Engineer: The target is an ArsR-type helix-turn-helix domain protein from Rhodobium, and the site lies almost entirely on its helices. The binder is a 64-residue minibinder.

Target sequence: MTQATVNATDPRTKVARRDAAREAVGRRQAAARARRAVATSLETSTLIGSSSAACQFLKLFSNETRLQILALLAEGEKAVHEMESLLGIRQPALSQQLAYLRAERIVTTRREGKSIYYTLTSGQARSVLDVVYKMFCQDGCRETNCAMQRVRHDADA

Starting binder: MSRRRYSEEELEEILVAILESLADILERMEELRGASPEERRRFRREAFRRFNRLVDELERMLRS

Structure prediction before any mutation:
């Protein structure tokens, strides 16, 4: 009789746990290698200039609103109203963060009619985000939405 | 006359830790998209505290 404790003896449960554990180890090892590659690249380009520049650059990622903006712009050019809608952020907070990013030369703008479009121009910021997206969204999250969000519960199947 | 008080290996390790913290923040932000505003505020305080502490440690290391 195994009705109440089938969890431990169910062959499907044991196989699923082994496969998930193996996949998790593989993802951690790949992520660690990618993180080291980005850290090495960041070290080379940033620290040649100064230690202050390295820390100032990393502080770009220390604010949630700014991080969300950078993640969106890594996917491609966005208008201000698109970012407002996607992030649920109101003025003036969004404009203040965009102005900061522009002043730091992380993004650039172009005007088209009533809309202002922002583009991520910092190669260093793009490299960091690319590595993070590889670790985070191996299921093609770069397609504007996170495919990982749609399939994260079905990955067990 | 810059005399370093850290090795390149120590520098790499802290940079990797900073990037790992950033990846964890991004992953957690996706997991919390349906969470309450209160849960998101608590997450922000906890997750960015660790990231900021690591950046501060890097700053101290580079200044020495």
């Amino acid at each position: 009789m195994t009705q109440a404790t089938v969890n431990a003896t169910d062959p499907r449960t044991k196989v699923a746990r082994r496969d998930a554990a193996r996949e998790a180890v593989g993802r951690r090892q790949a992520a660690a290698r990618a993180r080291r590659a980005v850290a090495t690249s960041l070290e080379t380009s940033t620290l040649i200039g100064s230690s202050s520049a390295a820390c100032q650059f990393l502080k770009l990622f220390s604010n949630e609103t700014r991080l969300q903006i950078l993640a969106l712009l890594a996917e491609g050019e966005k208008a201000v109203h698109e970012m407002e809608s996607l992030l649920g952020i109101r003025q003036p907070a969004l404009s203040q963060q965009l102005a900061y990013l522009r002043a730091e030369r992380i993004v650039t703008t172009r005007r088209e009619g009533k809309s202002i479009y922002y583009t991520l121009t910092s190669g260093q910021a793009r490299s960091v985000l690319d590595v993070v997206y590889k670790m985070f969204c191996q299921d093609g999250c770069r397609e504007t939405n996170c495919a990982m969000q749609r399939v994260r519960h079905d990955a067990d199947a | 006359m810059s005399r370093r008080r850290y090795s390149e290996e120590e520098l790499e390790e802290i940079l990797v830790a900073i990037l790992e913290s950033l990846a964890d923040i991004l992953e957690r932000m996706e997991e919390l998209r349906g969470a309450s505003p209160e849960e998101r505020r608590r997450f922000r305080r906890e997750a960015f505290r660790r990231f900021n502490r690591l950046v501060d440690e890097l700053e101290r290391m580079l200044r020495s």

Analyst: All structures and outcomes here are computed, not measured. Two binder helices meet the target, and each trial mutates the working design, meaning the best binder so far.

Engineer: What do E12N and L26W do together?

Analyst: The predicted effect is negative, so neither is kept. In binder helix 1, Glu12 hydrogen-bonds to target Thr40, and Leu26 rests against target Leu67 and Val132. The variant cannot be placed reliably. Tryptophan may be too bulky there, but either mutation could be responsible.

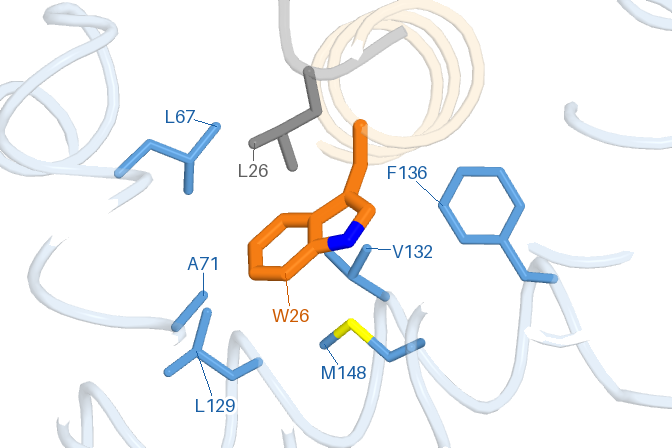
L26W near target Leu67 and Val132, with the old side chain gray, the new one orange and target residues blue. In every panel, a dashed line is a polar contact in that particular model; the text counts only contacts that most of the models share.

Engineer: How about L62H, in helix 2?

Analyst: The predicted effect is neutral, and Leu62 stays. Leucine touches target Ser51, while histidine reaches both Ser51 and Cys55. This spot seems to tolerate a more polar side chain without rewarding it.

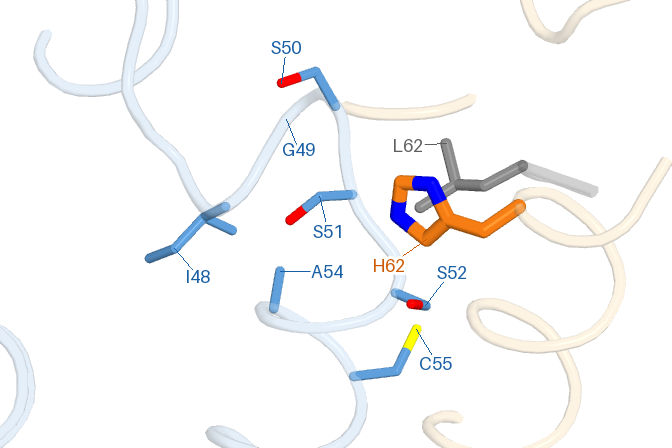
L62H beside target Ser51 and Cys55.

Engineer: And E59I, on the same helix?

Analyst: It has a strongly negative predicted effect and is dropped. Binder Glu59 lies against target Cys55 and forms a salt bridge with target Lys59. Isoleucine cannot pair with that charge, which may explain why no dependable binding arrangement emerges.

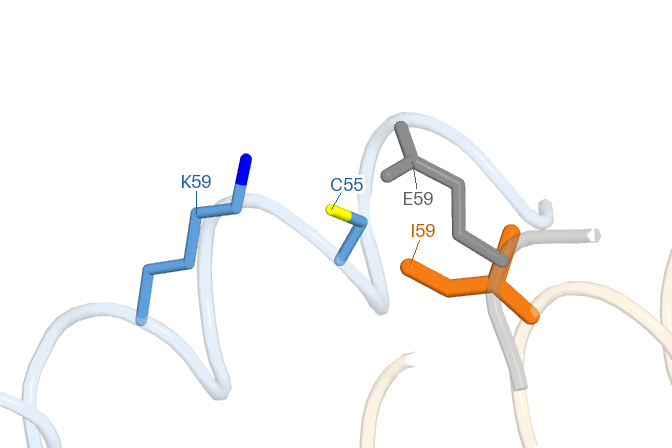
E59I with target Cys55 and Lys59.

Engineer: What comes of pairing L19E with F51M?

Analyst: The predicted effect is strongly negative, leaving the working design unchanged. Binder Leu19, in helix 1, grazes target Val38, Ala39, Val128 and Met135, while binder Phe51, in helix 2, meets target Phe61 and Ser62. The variant's placement is uncertain. A charge among nonpolar neighbours is probably costly, though losing the aromatic ring could also matter.

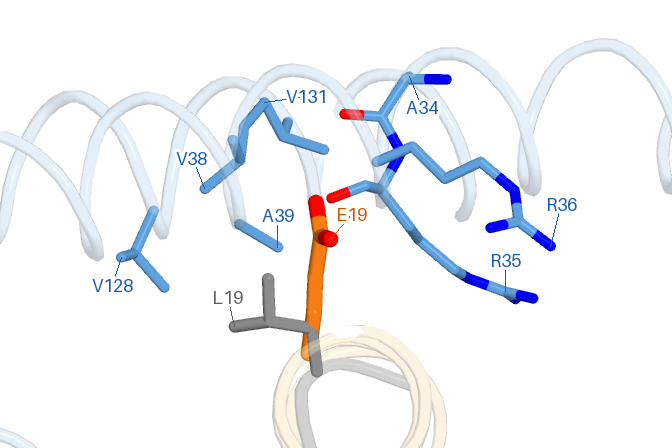
L19E, overlaid on the earlier design's pose, near target Val38, Ala39 and Val128.

Engineer: What about E13D with V55I?

Analyst: Here the predicted effect is positive, and both enter the working design. In binder helix 1, Glu13 has no stable partner, whereas the shorter Asp13 forms a salt bridge with target Arg35. In helix 2, Ile55 keeps valine's contacts with target Leu58 and Lys59, perhaps filling the space better with its extra carbon. The trial does not separate their contributions.

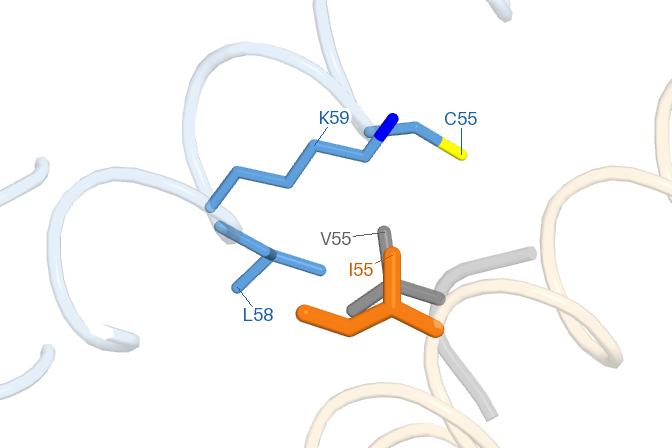
V55I beside target Cys55, Leu58 and Lys59.

Engineer: How does I18V fare, in helix 1?

Analyst: The prediction is essentially unchanged, so Ile18 remains. Isoleucine sits against target Leu58, which the smaller valine only brushes. Binder Leu11 gains a contact with target Leu42, possibly offsetting that.

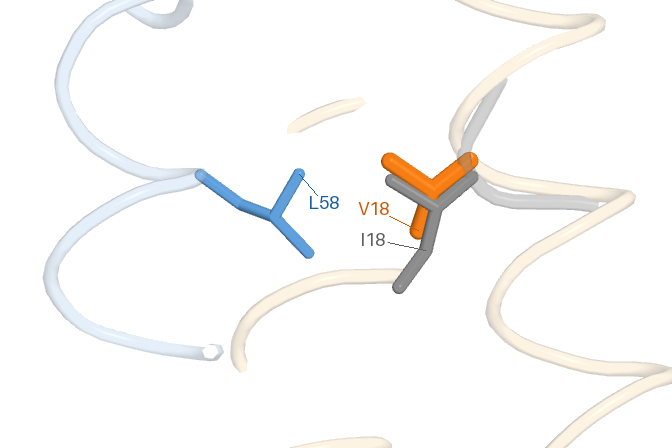
I18V next to target Leu58.

Engineer: And I55M?

Analyst: Its predicted effect is negative, and Ile55 stays. Methionine keeps the contacts with target Leu58 and Lys59 and adds Cys55. Elsewhere, binder Glu12 gains target Val38, but binder Leu22 loses target Leu67. A compact, branched side chain may seat the helices better than a long, flexible one.

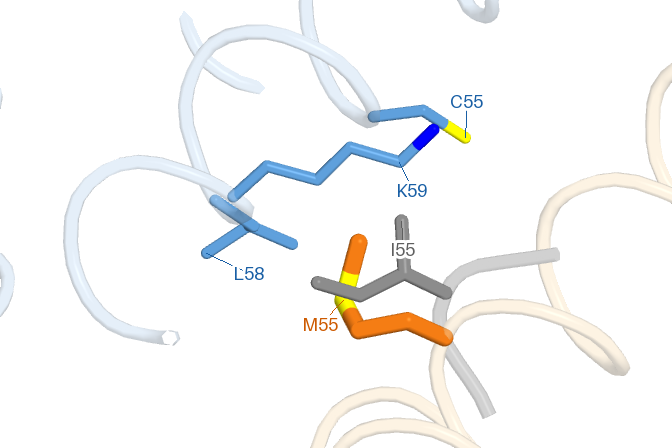
I55M among target Cys55, Leu58 and Lys59.

Engineer: What happens with L19F?

Analyst: The mutation is set aside, with a negative predicted effect. Leucine lightly touches a nonpolar patch, while phenylalanine presses on target Ala34, Val38, Val128 and Val131. Binder Ile18 loses target Leu58, however, suggesting that the ring makes room at its neighbour's expense.

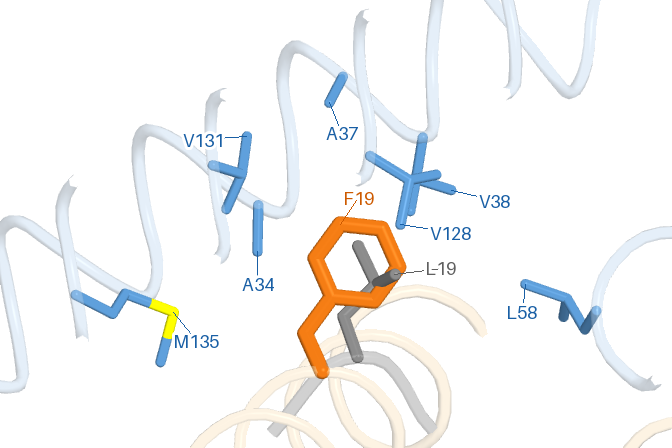
L19F with target Ala34, Val38, Val128 and Val131.

Engineer: What does L15A do, a turn earlier in helix 1?

Analyst: The predicted effect is negative, so Leu15 is retained. Leucine leans on target Val38, which alanine hardly reaches. Binder Ala23 also loses target Met135, although binder Met29 gains target Leu67. A methyl group is probably too small to cover this surface.

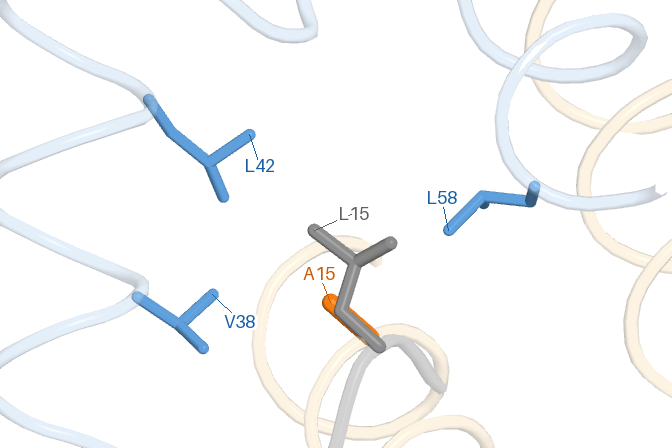
L15A near target Val38, Leu42 and Leu58.

Engineer: How about E30Y?

Analyst: It joins the working design with a positive predicted effect. Binder Glu30, late in helix 1, makes no lasting contact, but tyrosine lies against target Arg150, and binder Val16 gains target Val38. An aromatic ring offers arginine a broad surface, which may account for the gain.

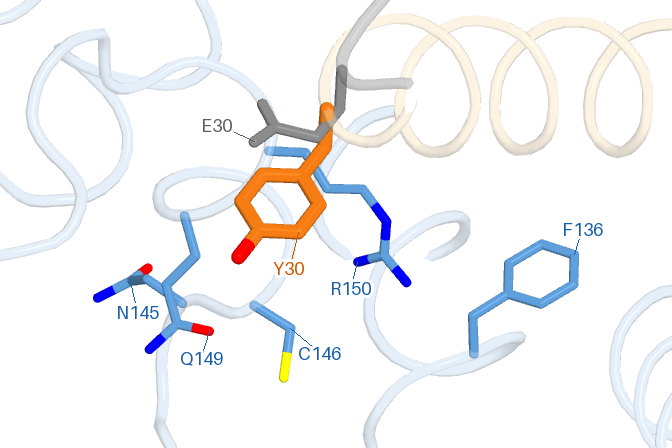
E30Y beside target Phe136 and Arg150.

Engineer: And L26E together with R44I?

Analyst: Their predicted effect is strongly negative, and both are discarded. Binder Leu26 contacts target Leu67 and Val132, while Arg44, in binder helix 2, forms a salt bridge with target Glu64. The variant has no trustworthy pose. Putting a charge on a hydrophobic patch and removing a charge pair could each do harm.

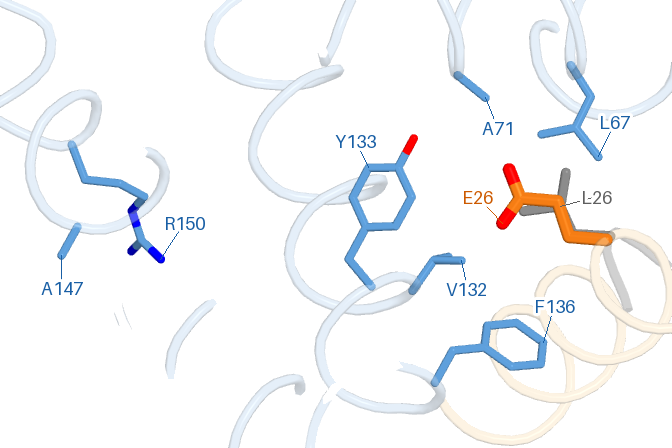
L26E near target Leu67 and Val132.

Engineer: What follows from L22F, in helix 1?

Analyst: A large negative effect is predicted, so Leu22 stays. Leucine nestles against target Phe61, Leu67 and Val132, and phenylalanine adds target Val128 and Leu129. Yet binder Val16, Glu20 and Ile55 lose target Ala34, Met135 and Cys55, respectively. The larger ring may wedge both helices away from their other partners.

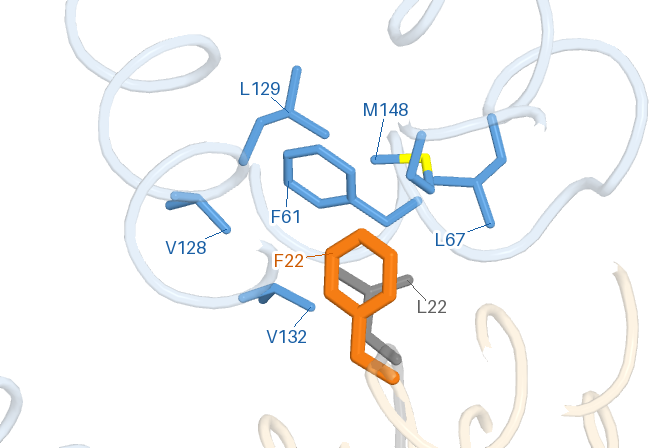
L22F among target Phe61, Leu67, Val128, Leu129 and Val132.

Engineer: What about A23E plus E59F?

Analyst: The pair is strongly negative in the predictions, and neither carries forward. Binder Ala23, in helix 1, skims target Val132 and Phe136, while binder Glu59 now just rests on target Cys55. No reliable complex emerges for the variant. Replacing Glu59 with a hydrophobic residue echoes E59I, but a new charge at position 23 may also suit its nonpolar surroundings poorly.

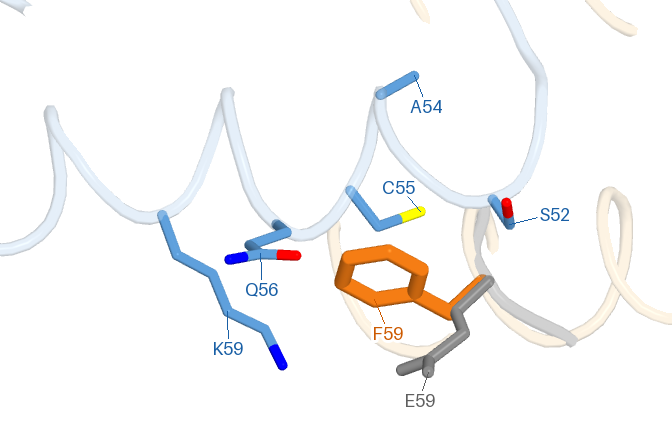
E59F, overlaid on the earlier design's pose, near target Cys55 and Lys59.

Engineer: How does E27R fare?

Analyst: The predicted effect is positive, and the working design takes it. Binder Glu27, in helix 1, has no consistent contact at this stage, whereas arginine lies against target Phe136, plausibly because a positive group suits an aromatic face. Binder Leu19 gains target Val38, and binder Phe48 gains target Leu67. Against that, binder Val16 loses target Ala34 and Val38, and binder Glu12 nears the like-charged target Glu43.

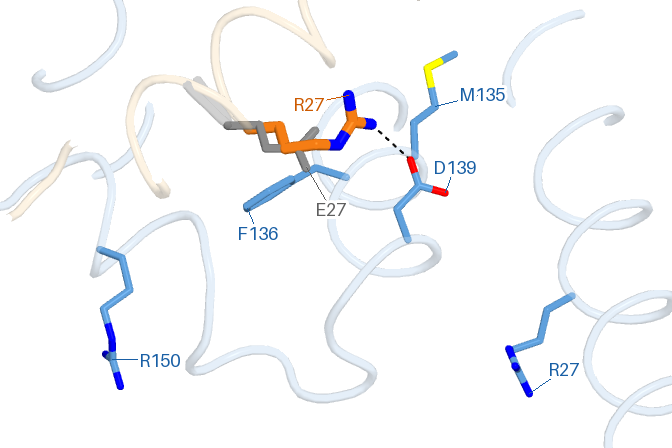
E27R with target Met135, Phe136 and Asp139.

Engineer: What do E12L and I18V give together?

Analyst: They give a negative predicted effect and are not adopted. Binder Glu12 touches target Arg36 and makes a backbone hydrogen bond with target Glu43, despite their like charges. Leucine instead meets target Arg35 and Val38, and binder Val18 again scarcely reaches target Leu58. New contacts appear, including a hydrogen bond from binder Asn52 to target Ser62, but binder Leu19, Leu26 and Phe48 lose target Val38, Val132 and Leu67, respectively. E12L is the likelier cause, since I18V alone is neutral, though in an earlier design.

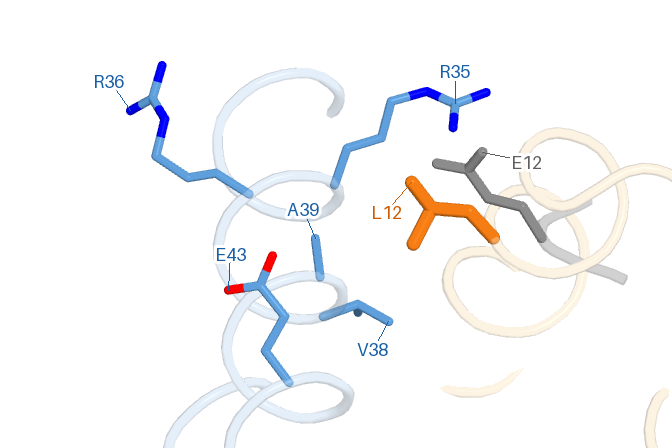
E12L near target Arg35, Arg36, Val38 and Glu43.

Engineer: And E12G with E20F?

Analyst: The predicted effect is negative, so the working design stands. Binder Gly12 gives up glutamate's contacts with target Arg36 and Glu43 and only grazes Arg35. In helix 1, Glu20 brushes target Arg35 and Met135, while Phe20 settles on target Ala30, Ala31 and Met135. Binder Ile18 loses target Leu58. Glycine may loosen the helix, or the ring may shift it.

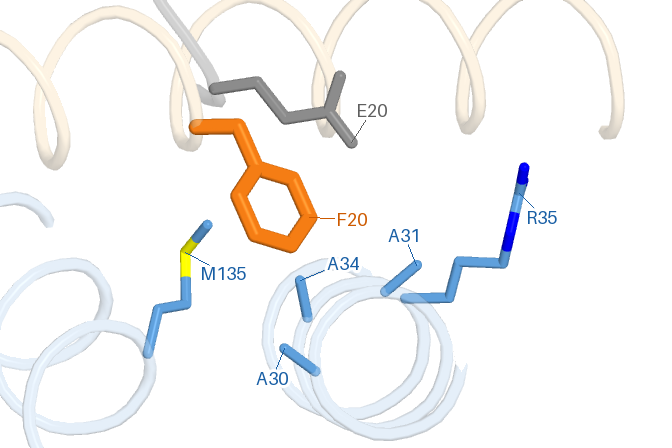
E20F beside target Ala30, Ala31 and Met135.

Engineer: Which design is best overall?

Analyst: The one carrying E13D, E27R, E30Y and V55I, which is predicted to be far better than the start and has a confidently modelled interface.

Final binder: MSRRRYSEEELEDILVAILESLADILRRMYELRGASPEERRRFRREAFRRFNRLIDELERMLRS

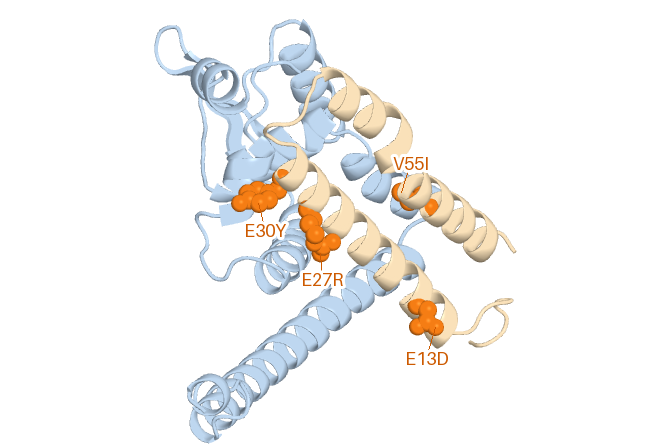
The final complex, with the target pale blue, the binder pale orange and side chains that differ from the start as orange spheres.

Engineer: What does this target want from a binder?

Analyst: The predictions favor medium-sized aliphatic side chains along binder helix 1: Leu15 on target Ala39 and Leu42, Ile18 on target Leu58, Leu19 on target Val38 and Met135, and Leu22 and Leu26 on target Leu67 and Val132. Helix 2 adds Phe48 and Phe51 around target Ser62, and branched Ile55 on target Leu58.

Around that core, they favor binder Arg27 and Tyr30, both finally against target Phe136, and keeping binder Glu59 by target Cys55. Binder Arg40 and Arg44 pair with target Glu64. Binder Asp13 has no steady contact in the final model, so its role is uncertain.

They disfavor phenylalanine at binder positions 19 and 22, alanine at 15, methionine at 55 and a hydrophobic residue at 59. Paired mutations suggest, less firmly, keeping Glu12 and avoiding acidic residues at 19, 23 and 26. In the core, extra contacts from a larger side chain tend to cost contacts elsewhere, so the predictions favor fit over bulk.